Editing a minibinder against ribosomal protein S25

The starting design was a helical minibinder of 82 residues that rested its second and third helices against 40S ribosomal protein S25 from Emiliania huxleyi. All structures and effects on binding described here are computed estimates that no experiment has tested.

Target sequence: LVLFDKITYDKMLADVPKLKLITPSIISEKLKCNGSLARKAVKELLSQKLIRPILTHKSQCVYTRASH

Starting binder: SNDEEDARLLKIVKRLKKIYKSLVKKKIDEGNLTSETIDLLRNLSILIKLMRSAIKEGGVPASKIYALIPLFMDIVEDVKAQ

The binder's second helix formed salt bridges from D39 to target K30 and from R42 to target E29, then passed over target L21, I26 and V62 toward S59 and Q60. The following loop met target H57. The third helix lay across target L55 and I54 and gathered several side chains around target K20. Each round edited the incumbent, the best design so far.

Round 1 tried L47F/E57T. Binder L47 had packed against target L21, and binder E57 had hydrogen-bonded to target S59 and Q60. The model expected binding to fall sharply and could not place the variant with confidence. A phenyl ring may have been too bulky beside target L21, or threonine too short to reach its partners, but the paired edits left the cause open.

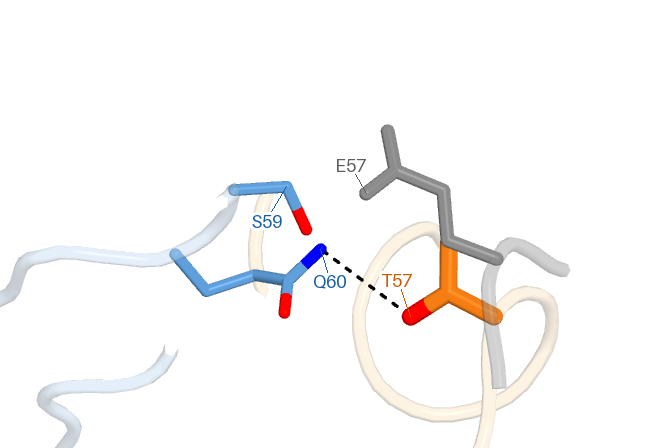
E57T near target S59 and Q60, with the old side chain in gray, the new one in orange and target residues in blue. Dashes in these pictures mark polar contacts in a single prediction; the text follows the consensus of the predictions, so the two can differ.

Round 2 made the single edit L71E, replacing a leucine that lay against target K20. Compared with the incumbent, the variant showed a large loss of predicted affinity, and no reliable pose emerged. Glutamate might seem a natural partner for lysine, but lysine also has a long hydrocarbon stem. The leucine probably covered that stem, in a spot where a charge was costly to bury.

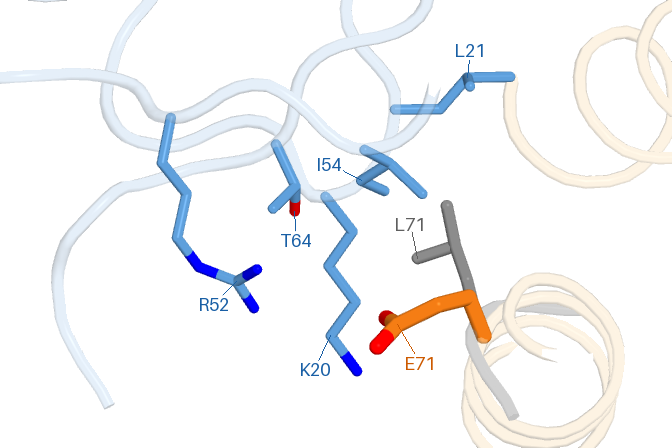
L71E laid onto the earlier design's pose, with target K20, L21, R52, I54 and T64.

Round 3 combined N43D/D74S. Binder N43 had rested on target L21, and binder D74 on target K20. The predicted outcome was a gain of affinity, and this variant became the incumbent. D43 kept the contact with L21, while S74 hydrogen-bonded to K20. Binder L50 also picked up target L55 and Q60, although binder D39 came close to the like charge of target E29. The new hydrogen bond may have helped, but neither edit was tested alone.

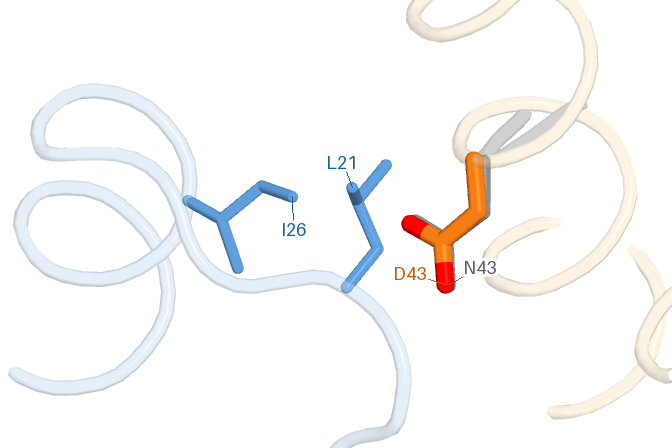
N43D beside target L21 and I26.

Round 4 introduced I46R/A54S. Binder I46 had packed on target L21 and I26, whereas binder A54 only grazed target L55 and Q60. The model expected binding to rise, and both edits were carried forward. R46 preserved the packing and added a salt bridge to target E29; S54 remained peripheral. Binder D39 no longer crowded E29, and binder L50 gave up its recent contacts. Arginine plausibly suited this site because its stem can cover nonpolar residues while its tip reaches an acid, though serine's share was unknown.

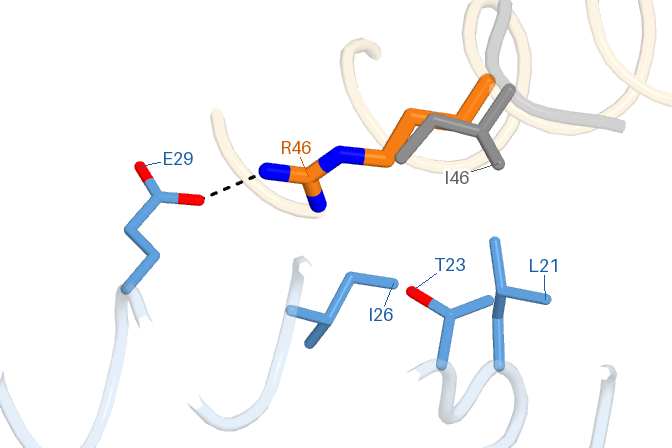
I46R with target L21, T23, I26 and E29.

Round 5 tested L50I, at a leucine that packed against target V62. Relative to the incumbent, the variant gained predicted affinity and took its place. Isoleucine touched the same valine, so a change of partners did not explain the gain. It branches closer to the backbone than leucine does, which may have given a snugger fit against the target's strand.

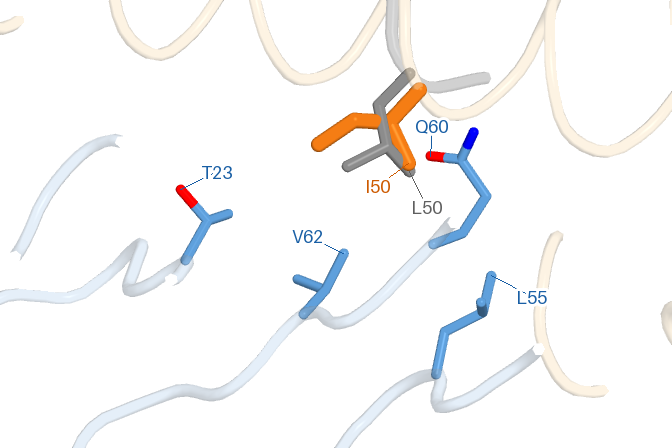
L50I with target T23, L55, Q60 and V62.

Round 6 paired I50L/I65H. Binder I50 had sat on target V62, and binder I65 had only brushed target L55. The prediction was a loss of affinity, so the incumbent stayed. The restored leucine made only glancing contact with target T23, Q60 and V62, and H65 remained marginal to L55. Looser packing at position 50 would agree with the previous round, although the histidine may also have contributed.

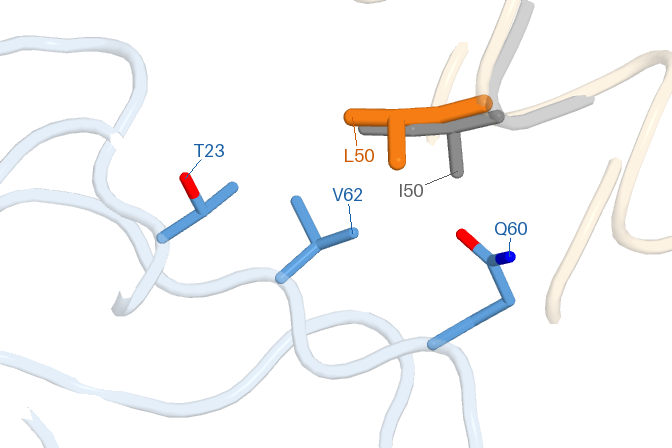
I50L with target T23, Q60 and V62.

Round 7 tried R46P/S74P. Binder R46 had covered target L21 and I26 and paired with E29, while binder S74 had hydrogen-bonded to target K20. The model expected binding to drop steeply and found no dependable pose. Proline lacks the backbone amide hydrogen that a helix needs, so placing one in each contacting helix probably distorted the binding face as well as removing useful side chains.

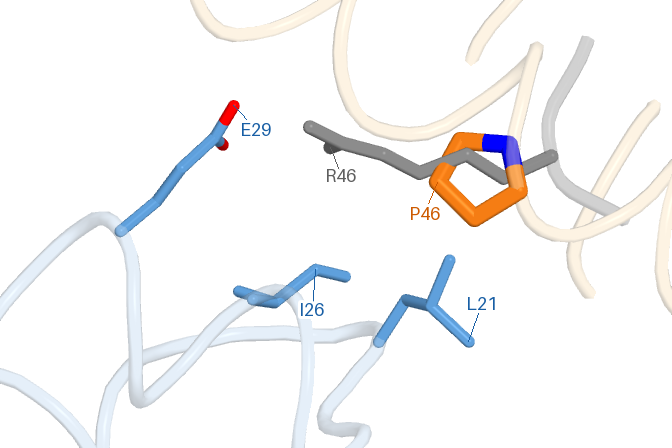
R46P with target L21, I26 and E29.

Round 8 reversed a charge with E57K. By then, binder E57 hydrogen-bonded only to target S59. Against the incumbent, predicted affinity was about unchanged, and the edit was not kept. Lysine scarcely reached S59, suggesting that neither this hydrogen bond nor the negative charge contributed much.

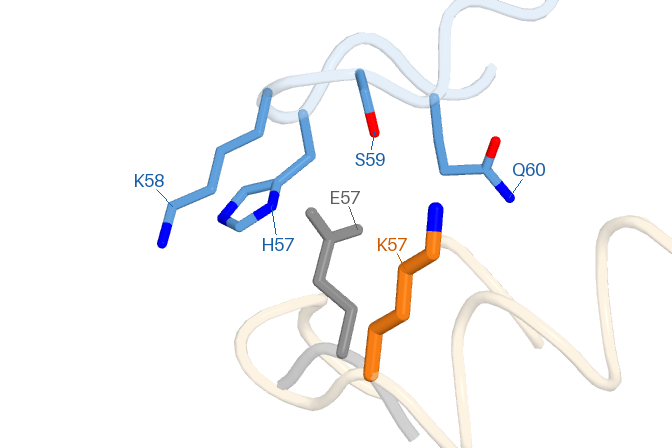
E57K near target H57, K58, S59 and Q60.

Round 9 combined V60G/S74E. Binder V60 had packed from the loop onto target L55 and H57, and binder S74 had bonded to target K20. A loss of affinity was predicted, leaving the incumbent in place. G60 held no stable contact, while E74 formed a salt bridge with target R65. Binder K64 gained target H57, and binder L71 gained target I54. These additions apparently could not offset losing the valine's packing, the serine's bond, or both.

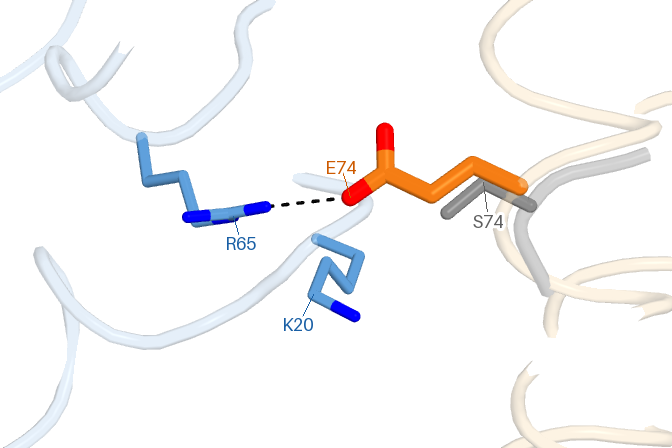
S74E with target K20 and R65.

Round 10 tested E57R, again replacing the glutamate bonded to target S59. The model expected binding to hold roughly steady, and the incumbent remained. Arginine made its own hydrogen bond to S59. Since glutamate, lysine and arginine all fared similarly, this position seemed to accept long polar side chains of either charge.

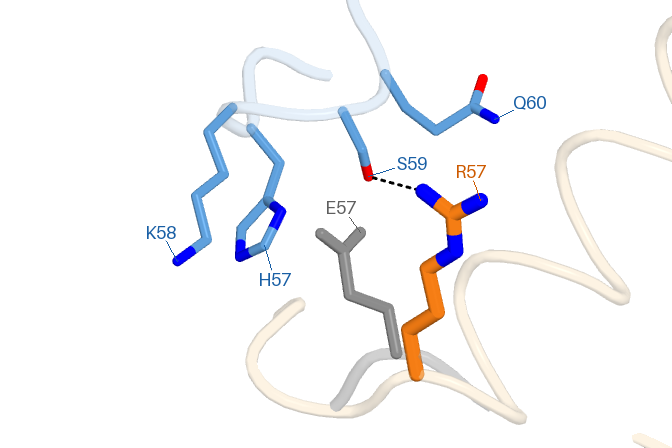
E57R near target H57, K58, S59 and Q60.

Round 11 made E57D/D78R, changing the binder's partner for target S59 and an aspartate salt-bridged to target K20. In comparison with the incumbent, the variant lost predicted affinity and was set aside. D57 hardly reached S59, R78 lay against K20 without a salt bridge, and binder L68 gained target L55. Putting a positive charge beside the lysine was the likelier cost, since E57K had weakened the S59 contact harmlessly, but the edits were not separated.

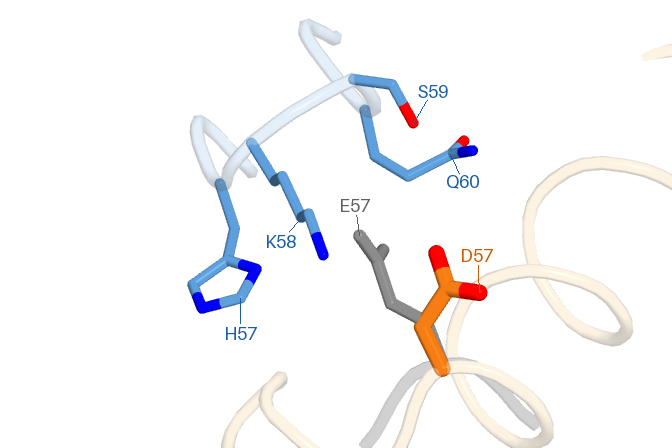
E57D near target H57, K58, S59 and Q60.

Round 12 tried R46M/I65T. Binder R46 had engaged target L21, I26 and E29, and binder I65 had skimmed target L55. The predicted result was weaker binding, and neither edit was kept. Methionine retained only I26, and threonine had no lasting target contact. Losing both the salt bridge and the packing on L21 offered a reasonable explanation, though threonine could also have unsettled the binder's third helix.

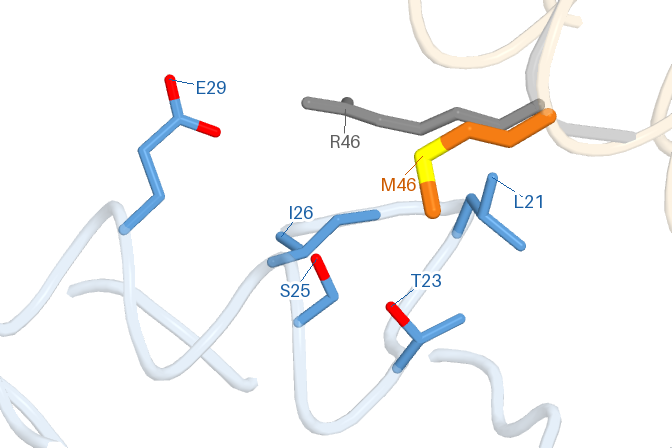
R46M with target L21, T23, S25, I26 and E29.

Round 13 paired E57D/S74L, replacing the binder residues hydrogen-bonded to target S59 and K20, respectively. The model expected binding to fall, so the incumbent stood. D57 again barely met S59, and L74 packed on K20 with no hydrogen bond. Further packing appeared between binder I50 and target Q60, binder L68 and target L55, and binder D78 and target K20. A small polar residue may suit position 74 better, but E57D had now appeared in two losing variants and could not be cleared.

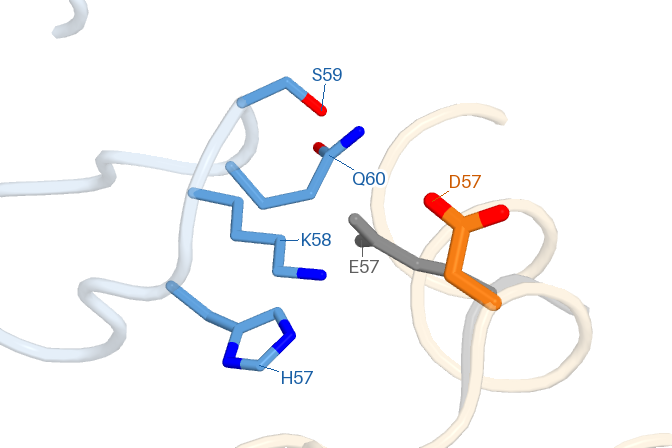
E57D near target H57, K58, S59 and Q60.

Round 14 restored two starting residues with R46I/S54A. Binder R46 had packed on target L21 and I26 and bridged to E29, while binder S54 lightly touched target L55 and Q60. Measured against the incumbent's prediction, computed affinity fell, and the reversal was dropped. Isoleucine kept both nonpolar contacts but could not pair with E29, and alanine only brushed L55. This mirrored round 4 and again pointed toward the salt bridge, without isolating it from position 54.

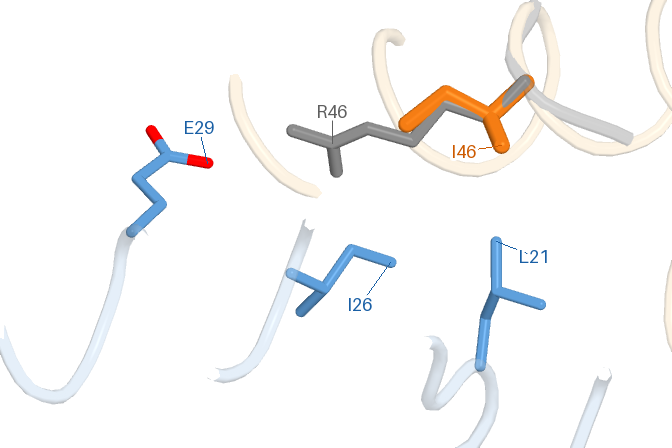
R46I with target L21, I26 and E29.

Round 15 tested K64L, at a binder lysine that packed on target L55. The prediction was lower affinity, and the lysine stayed. Leucine still packed on L55, and binder L68 joined it, so the contacts did not explain the loss. Perhaps a flexible stem with a water-exposed tip fitted this spot better than a branched nonpolar group.

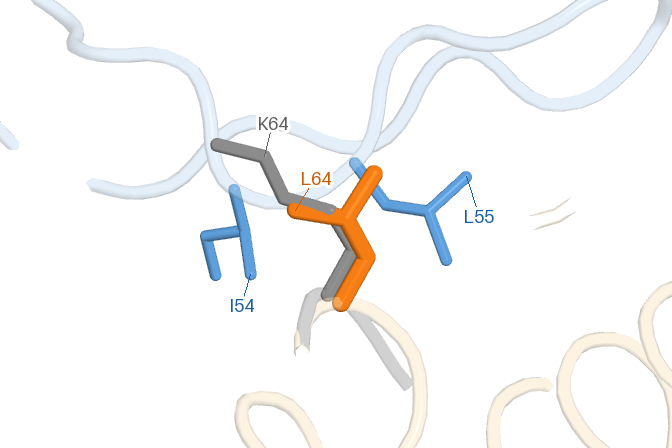
K64L with target I54 and L55.

Round 16 combined D43L/L47I, at binder positions that both rested on target L21. The model expected binding to weaken, and the incumbent was retained. Both new residues still touched L21, as binder L71 now did too. However, the salt bridges from binder D39 to target K30 and from binder R42 to target E29 disappeared. Repacking around L21 may have shifted the second helix enough to break them.

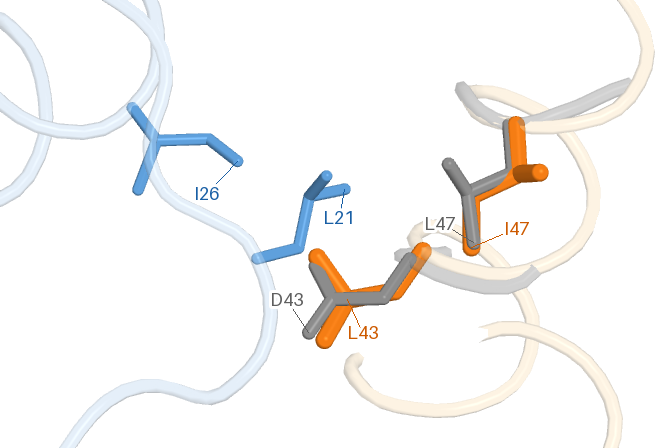
D43L/L47I with target L21 and I26.

Round 17 tried S53Q/V60W. Binder S53 by then only grazed target Q60, and binder V60 packed on target L55 and H57. Compared with the incumbent, the variant showed a loss of predicted affinity and was not adopted. Q53 hydrogen-bonded to target Q60, and W60 spread over target L55, T56, H57 and Q60. The broader contact did not account for the decline, though the larger side chains may have introduced strain.

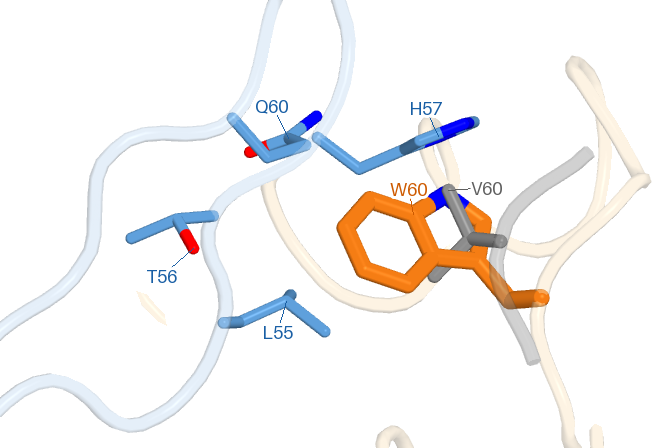
V60W with target L55, T56, H57 and Q60.

The best design overall was the one from round 5, carrying N43D/I46R/L50I/A54S/D74S. Its predicted binding was far better than that of the starting design, and its interface was modeled with confidence.

Final binder: SNDEEDARLLKIVKRLKKIYKSLVKKKIDEGNLTSETIDLLRDLSRLIKIMRSSIKEGGVPASKIYALIPLFMSIVEDVKAQ

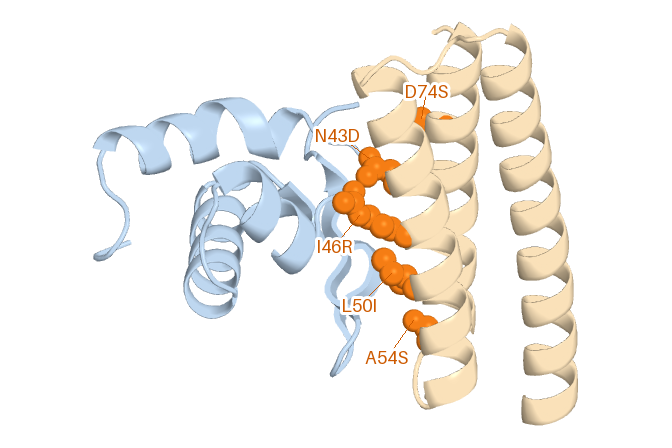
The whole final complex, with the target in pale blue, the binder in pale orange and side chains that differ from the start as orange spheres.

For this target, the predictions favor closely fitted nonpolar packing bordered by complementary charges. On the binder's second helix, that means D39 facing target K30, R42 and R46 facing target E29, and D43, R46 and L47 resting on target L21, with R46 also covering I26. Isoleucine is preferred to leucine at binder position 50, against target V62. Binder V60, K64 and L68 cover the target's strands around I54, L55, H57 and V62. Target K20 appears to want both nonpolar cover, from binder L71 and I75, and polar partners, from binder S74 and D78. Binder position 57 accepts glutamate, lysine or arginine.

Single edits argue against glutamate at binder position 71 and leucine at 64. Paired edits, with less certain blame, warn against helical prolines, an aromatic ring at 47, a very small or very large residue at 60, a positive charge at 78, and giving up arginine at 46. Extra contacts alone were a poor guide to predicted affinity, especially when they came at the cost of an existing salt bridge.